Mutating a minibinder against the thioesterase THEM4

Our target was the acyl-coenzyme A thioesterase THEM4 from the Terrabacteria group.

Target sequence: MSATDRPELGVDDYCFACGRANPKGLHLTFRFEGEEYVCDFTAAREYQGWTDILHGGIVSTVMDEVMTRMLWERRISAMTAELTVRLKRPTPVGQPLTARAWLVSQRRRLYETEAELALADGTVTATATGKFLQVDPPGE

Starting design, a 90-residue minibinder: SEKKRKKLVRQVKKAIKELRKAAKKAGPDDAALARALADDLEKAVREHGGNLIKLAYHSRRAVHKYRYKIHQSGNETLIEIIEAVAEALQ

Predicted starting complex, target first:
Amino acid sequence: MSATDRPELGVDDYCFACGRANPKGLHLTFRFEGEEYVCDFTAAREYQGWTDILHGGIVSTVMDEVMTRMLWERRISAMTAELTVRLKRPTPVGQPLTARAWLVSQRRRLYETEAELALADGTVTATATGKFLQVDPPGE
Amino acid sequence: SEKKRKKLVRQVKKAIKELRKAAKKAGPDDAALARALADDLEKAVREHGGNLIKLAYHSRRAVHKYRYKIHQSGNETLIEIIEAVAEALQ
């Protein structure tokens, strides 16, 4: 495999969600498990909203990132056209969480995705749907 | 709740029956998808039917594994079945 087979996400590595260089970032990392794109993480107290509860906006950021990064890793350059997040239960800080994303469908340049955020016991605290429009690669 | 658990078990079992019926009428690729999803859902019910959270979790894993492929197949019957069970798992 050549050294340039897969471009890194983010030009300057400063993305709030996954950028390693952003000192205030979440520093999320990801992997494929079959058809699902998976992120395991524990949210630091610094990202709480109400006491001991992960801020809903941070939940939304995680859900967006796991879906967006999944498409990127599948070599699909796409912009978010629609993101819907349902906050079903309080998400605790300080506990292991798993965010998962998967493809639902594709029609031409439109990709539909979904994601969920769950506790270690499998309880889902948030779900998301995304619609992404594939853009042309640079130089095409 | 026990009421929600029993309802989900019924909905997943209904999907399994419909998938196996659809597989008998489908071409080989679609039949393989239908049977594979049915097998995975059957395993979820067998292993986790007594626990609502685990049944829902494992049934979602099964659905997510095949959802894109079924949509890309264009088989309207399979799409309707998988979307109905996906809705039940929300």

Every structure and every effect on binding that follows was predicted by computer, and none was measured.

Introduced together into this binder, H64→V, K65→N, K69→H and H71→S were a setback for predicted binding. All four sit on the binder's third helix. H64 had hydrogen-bonded to the target's E36 and rested against both E36 and W102. Valine kept the packing but has no polar group for that bond. H69 and S71 made new hydrogen bonds to the target's E35 and V104 backbone, respectively, while N65 stayed marginal and the binder's Y68 stopped packing against target Q106. The lost contacts may have outweighed the new ones, and the starting design remained the current lead.

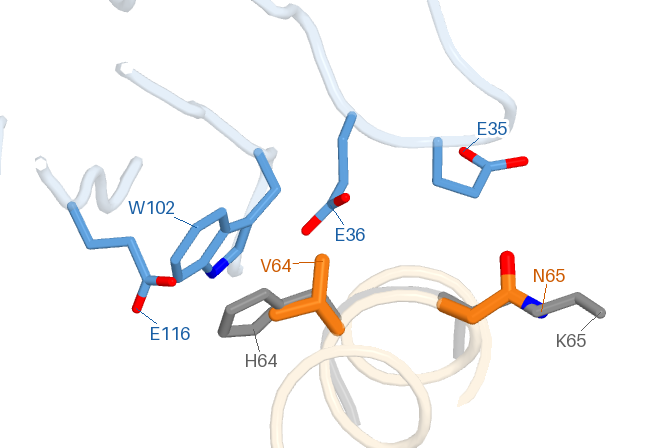
H64→V and K65→N near target E35, E36, W102 and E116, with old side chains in gray, new ones in orange and target residues in blue. Only one of the repeated predictions is pictured each time, with dashes for its possible hydrogen bonds; the text follows the consensus of the predictions, so the two can differ.

Predicted affinity after Y57→Q, H64→F, Y68→V and K69→H was sharply reduced. The variant had no reliable placement on the target, so we can only look at what it gave up. Y57 had hydrogen-bonded to target R100, H64 to E36, and Y68 to Q106 while lying across L103, S105 and Q106. With anchors changed all along the helix, no single mutation can take the blame.

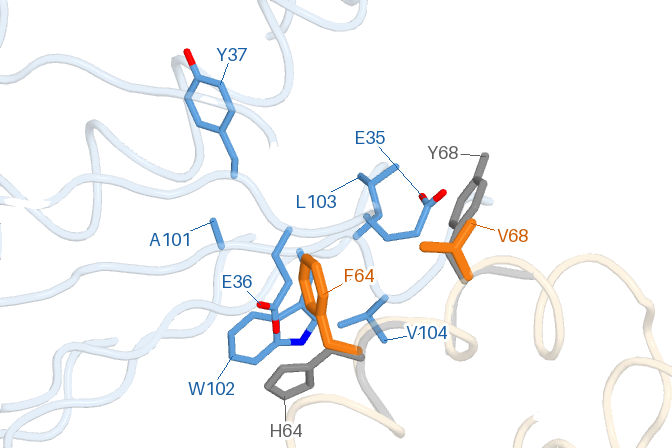
Y68→V and H64→F, overlaid on the earlier design's pose, near target E36, W102, L103 and V104.

Now take Y68→L by itself. The computed verdict was a loss. Leucine still touched the target's L103 and S105 but no longer engaged Q106. Farther along the binder, H71 let go of target S105, and Q72 lost its hydrogen bond to the Q106 backbone. The tyrosine ring seems to have helped seat this whole end of the helix.

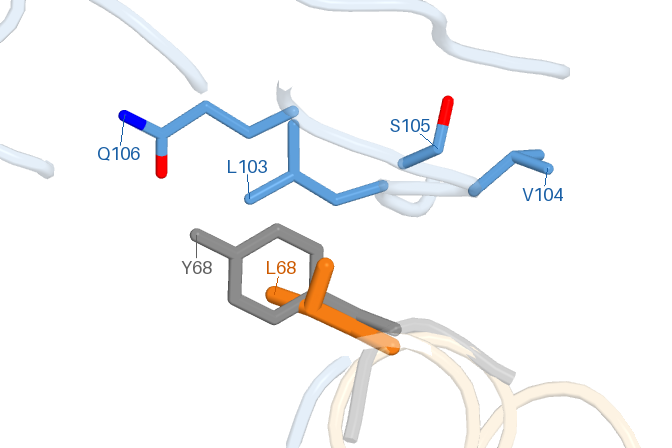
Y68→L beside target L103, V104, S105 and Q106.

For R60→H, Y68→L, Q72→L and E83→D, the modelled consequence was a large loss, with no trustworthy complex. Besides repeating the leucine at 68, this variant removed the arginine that paired with target E116 and the glutamine that bonded to the Q106 backbone. Histidine is shorter than arginine and mostly uncharged, and a leucine side chain cannot hydrogen-bond, so both are plausible contributors.

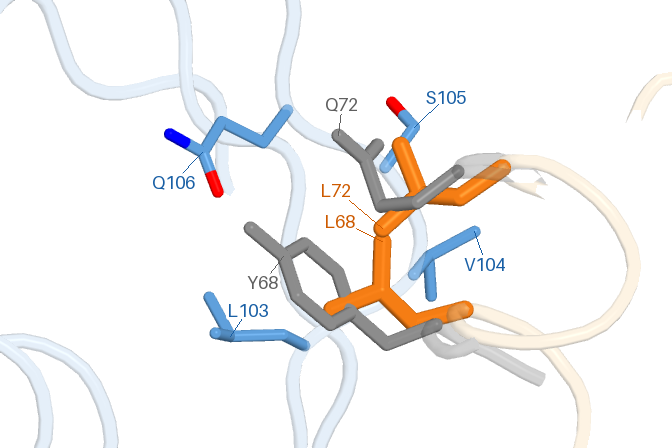
Y68→L and Q72→L along target L103 to Q106.

On its own, E83→M was an improvement for predicted binding. This position is on the binder's fourth helix, where the glutamate had only grazed target V104, and methionine made no consistent contact at all. Elsewhere, the binder's R60 gained a hydrogen bond to the backbone of target G122, while Y68 lost its packing against Q106. Removing a negative charge near an acidic surface may have helped, but the contacts do not settle it. The variant became the current lead, and M83 was carried forward.

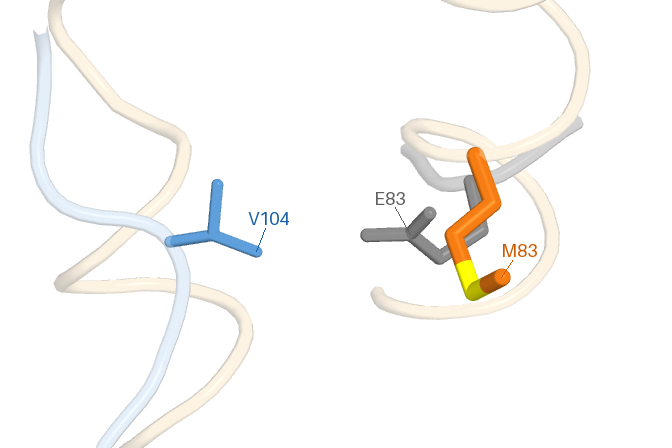
E83→M and target V104.

Expected affinity fell steeply after Y57→K, R61→M, K65→A and R67→Q, and the binder could not be placed with confidence. Look at the two arginines. R61 had formed salt bridges with target E36 and E116, and R67 with E114. Neutral replacements cannot keep those pairings, and the lysine at 57 would bring a positive charge toward target R100. A poorer charge match is a reasonable reading of the group.

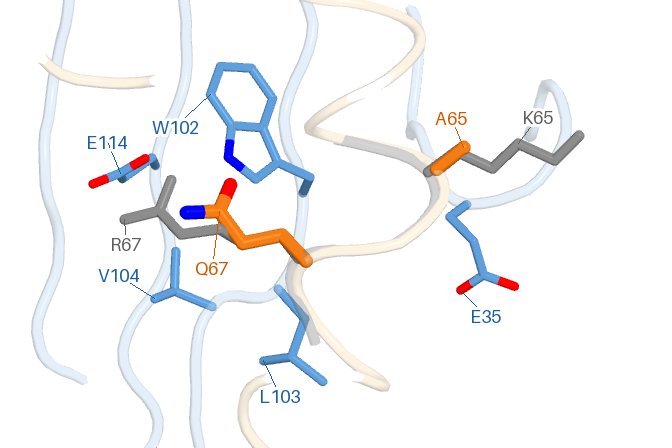
R67→Q and K65→A, overlaid on the earlier design's pose, near target E35, W102, V104 and E114.

Next came H64→F alone, and the predicted verdict was a heavy loss. No dependable pose emerged. You might expect phenylalanine to sit well against the target's W102, but the histidine had also bonded to E36. A larger, wholly nonpolar ring would leave that carboxylate without its partner and might crowd the site.

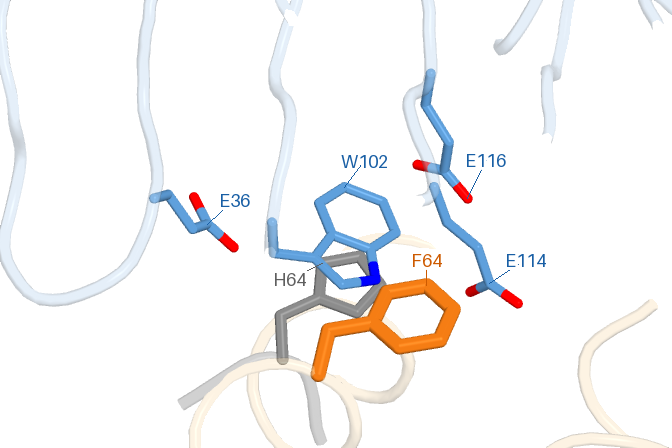
H64→F among target E36, W102, E114 and E116.

Y57→F made essentially no difference to modelled complex formation. Without the hydroxyl, the hydrogen bond to target R100 disappeared, and the ring only brushed R100 and G122. That bond was apparently worth little, perhaps because water can satisfy an exposed arginine just as well. The current lead kept its tyrosine.

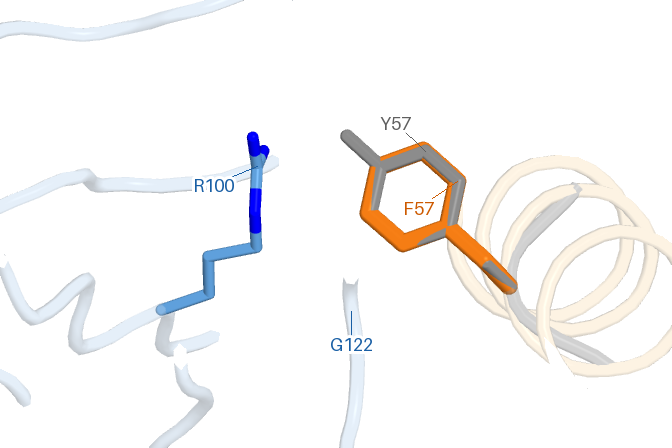
Y57→F with target R100 and G122.

Placed in the current lead, I53→N was a setback for predicted binding. The isoleucine, early in the third helix, had rested on G122 in a target loop, and asparagine made no lasting contact. Glycine leaves its backbone open to a neighbor, and a nonpolar side chain probably covers that spot better than an amide that prefers water.

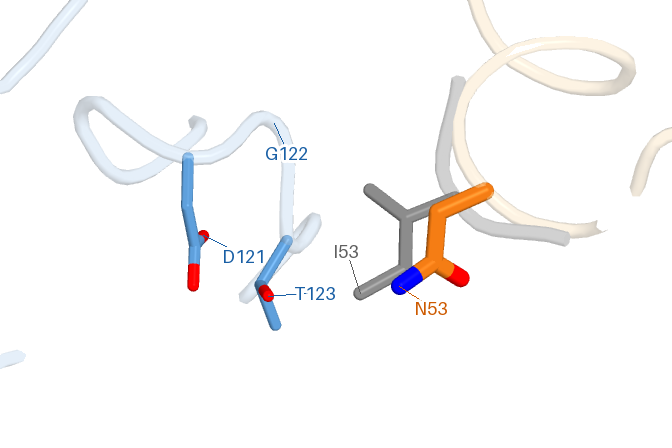
I53→N beside target D121, G122 and T123.

Computed affinity after Y68→D was greatly reduced, and there was no credible pose to inspect. The tyrosine had covered target L103 and S105 and bonded to Q106. Aspartate is short and charged, so it would give up most of that coverage, and it is costly to bury beside a leucine.

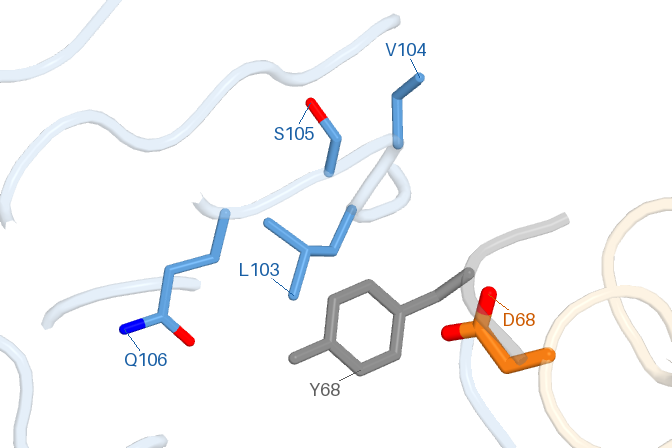
Y68→D facing target L103 to Q106.

Then came I53→V, Y57→S, R61→E and Y68→W together. The verdict was a large predicted loss, again without a reliable complex. The smaller residues at 53 and 57 offered less reach toward target G122 and R100, and the reversal at 61 set a negative charge where arginine had paired with target E36 and E116. That repulsion is an obvious suspect, so we cannot judge tryptophan at 68 from this variant.

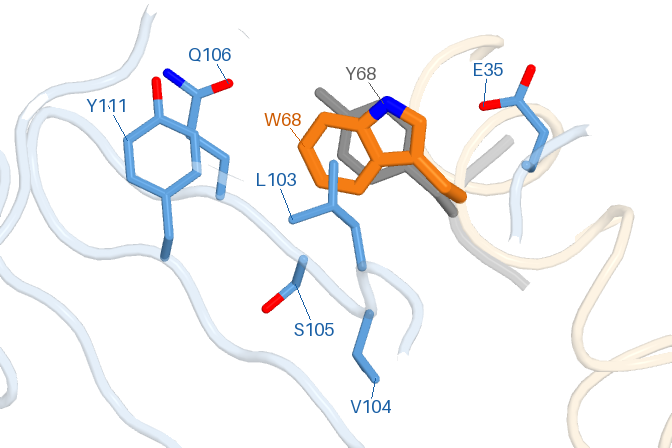
Y68→W near target E35, L103 to Q106, and Y111.

With Y68→F, the consequence for modelled complex formation was a gain. The hydrogen bond to target Q106 went, yet the ring now lay along L103, V104, S105 and Q106, and the binder's R67 picked up packing against target W102. This suggests that the ring was the valuable part of the tyrosine, and that it settled more closely without the hydroxyl. F68 joined M83 in the current lead.

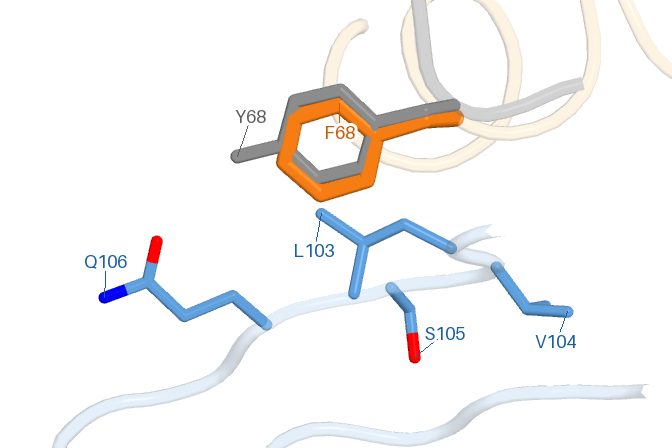
Y68→F against target L103, V104, S105 and Q106.

Introduced into that design, F68→M was a major setback for predicted binding. Methionine kept contact with target L103, V104 and S105 but missed Q106. The effects also spread along the binder. R60 lost its packing on target E116 and its bond to the G122 backbone, and R61 stopped packing on E36. New contacts, from Y57 to target G122 and a salt bridge from R61 to target E33, did not compensate. As with leucine, a nonpolar chain seemed unable to replace a flat, rigid ring.

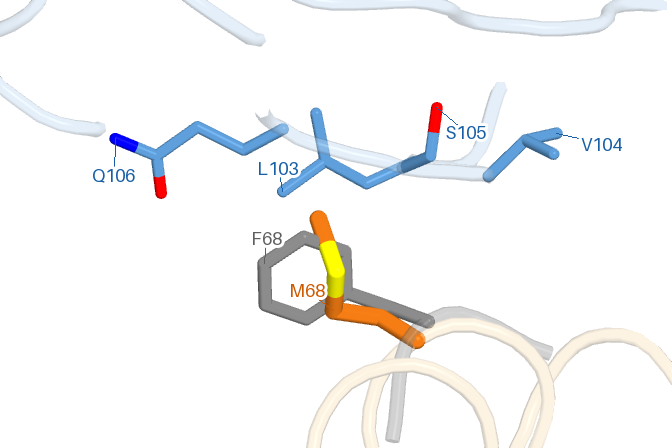
F68→M along target L103 to Q106.

Predicted affinity after E18→K, L55→F, H64→N and V85→I was improved. Only position 64 touched the target consistently. There, asparagine kept the packing and the hydrogen bond to target E36 and added a bond to W102, as its small amide can both donate and accept. Meanwhile, the binder's R60 lost its bond to the G122 backbone, and R67 its packing on W102. N64 is the most visible explanation, but the other mutations, on the first, third and fourth helices, may have acted through charge or the binder's own fold. All four passed into the current lead.

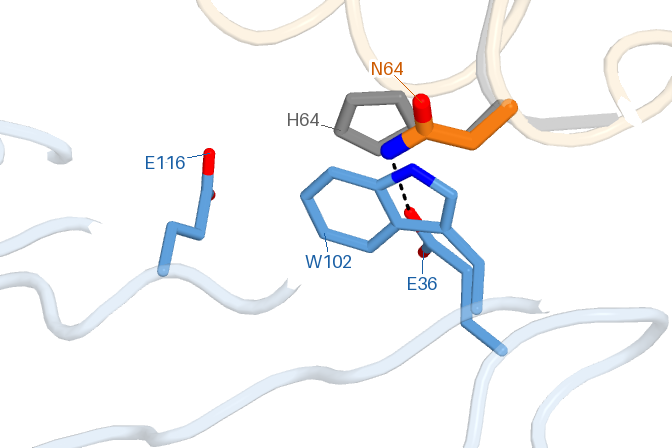
H64→N with target E36, W102 and E116.

Consider R67→L. The computed verdict was a severe loss. Leucine still packed against target V104, but the salt bridge to E114 was gone, and a new hydrogen bond from the binder's H71 to the V104 backbone did not make up for it. Arginine had supplied both a hydrocarbon stem and a charged tip, and the tip appears to have been the critical part.

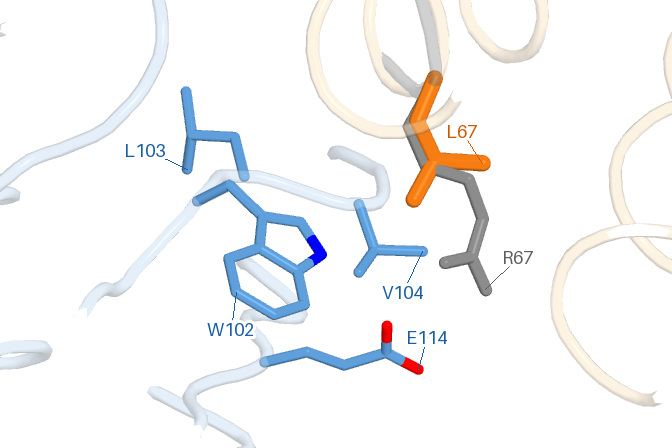
R67→L near target W102, L103, V104 and E114.

For N64→K, K65→Y, R67→E and H71→F, the expected consequence was a large loss, with no convincing pose. Glutamate at 67 would face the target's own E114, and a long lysine would be unlikely to reproduce the bonds from N64 to target E36 and W102. Either could have done harm, and we cannot separate them from the new rings near target E35 and S105.

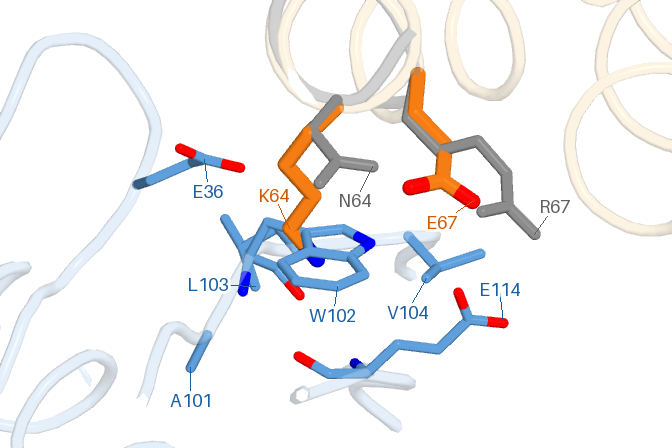
N64→K and R67→E, overlaid on the earlier design's pose, near target E36, W102, V104 and E114.

As a single mutation, F68→R was a serious setback for predicted binding, and the complex became too uncertain to read. The ring had covered target L103, S105 and Q106. Arginine has the length to reach them, but it is flexible and charged. Together with the aspartate result, this suggests that the patch suits neither sign of charge.

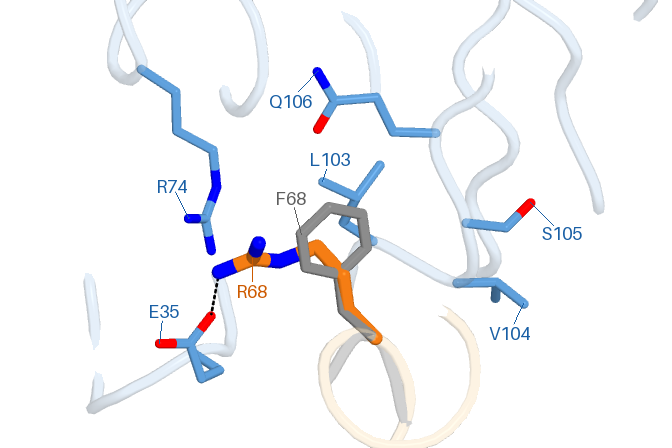
F68→R near target E35, R74 and L103 to Q106.

Modelled affinity after R61→F dropped a long way. Phenylalanine still leaned on target E36, but the salt bridges to E36 and E116 vanished, along with the packing on R100. The binder's Y57 now packed on R100, to little avail. The arginine had been close to the like charge of R100, yet pairing with the glutamates apparently more than paid for that repulsion.

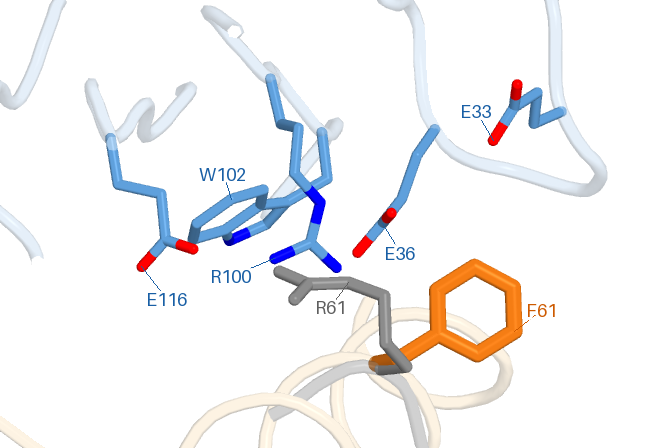
R61→F among target E33, E36, R100, W102 and E116.

The best design overall therefore carried E18→K, L55→F, H64→N, Y68→F, E83→M and V85→I. Its predicted binding was far better than that of the starting design, and its interface was modelled with confidence.

Final design: SEKKRKKLVRQVKKAIKKLRKAAKKAGPDDAALARALADDLEKAVREHGGNLIKFAYHSRRAVNKYRFKIHQSGNETLIEIIMAIAEALQ

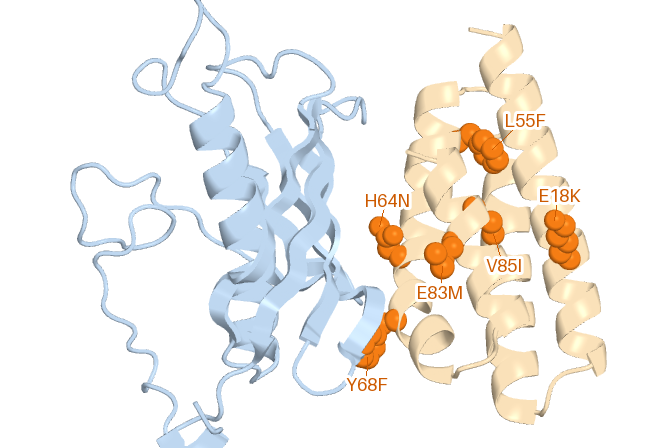
The whole final complex, with the target in pale blue, the binder in pale orange and side chains that differ from the start as orange spheres.

So what does this target want? The predictions favor one helix laid across its strands, with positive charges meeting its glutamates. That means arginine at binder position 61 for target E36 and E116, and at 67 for E114. R60 also paired with E116, though it was never changed alone. At 68 they favor an aromatic ring over target L103, S105 and Q106, with phenylalanine ahead of tyrosine. At 64 they point to a compact hydrogen-bonding side chain for target E36 and W102, such as the asparagine that arrived with three other mutations.

At the edges, they favor nonpolar isoleucine at 53 against target G122, accept either tyrosine or phenylalanine at 57, and prefer methionine to glutamate at 83. The binder's H71 and Q72 met target S105 and Q106, but their individual worth was not isolated. What the predictions argue against is trading the arginines at 61 or 67 for hydrophobic residues, putting a bulky nonpolar ring at 64, or replacing the ring at 68 with a charged or aliphatic side chain.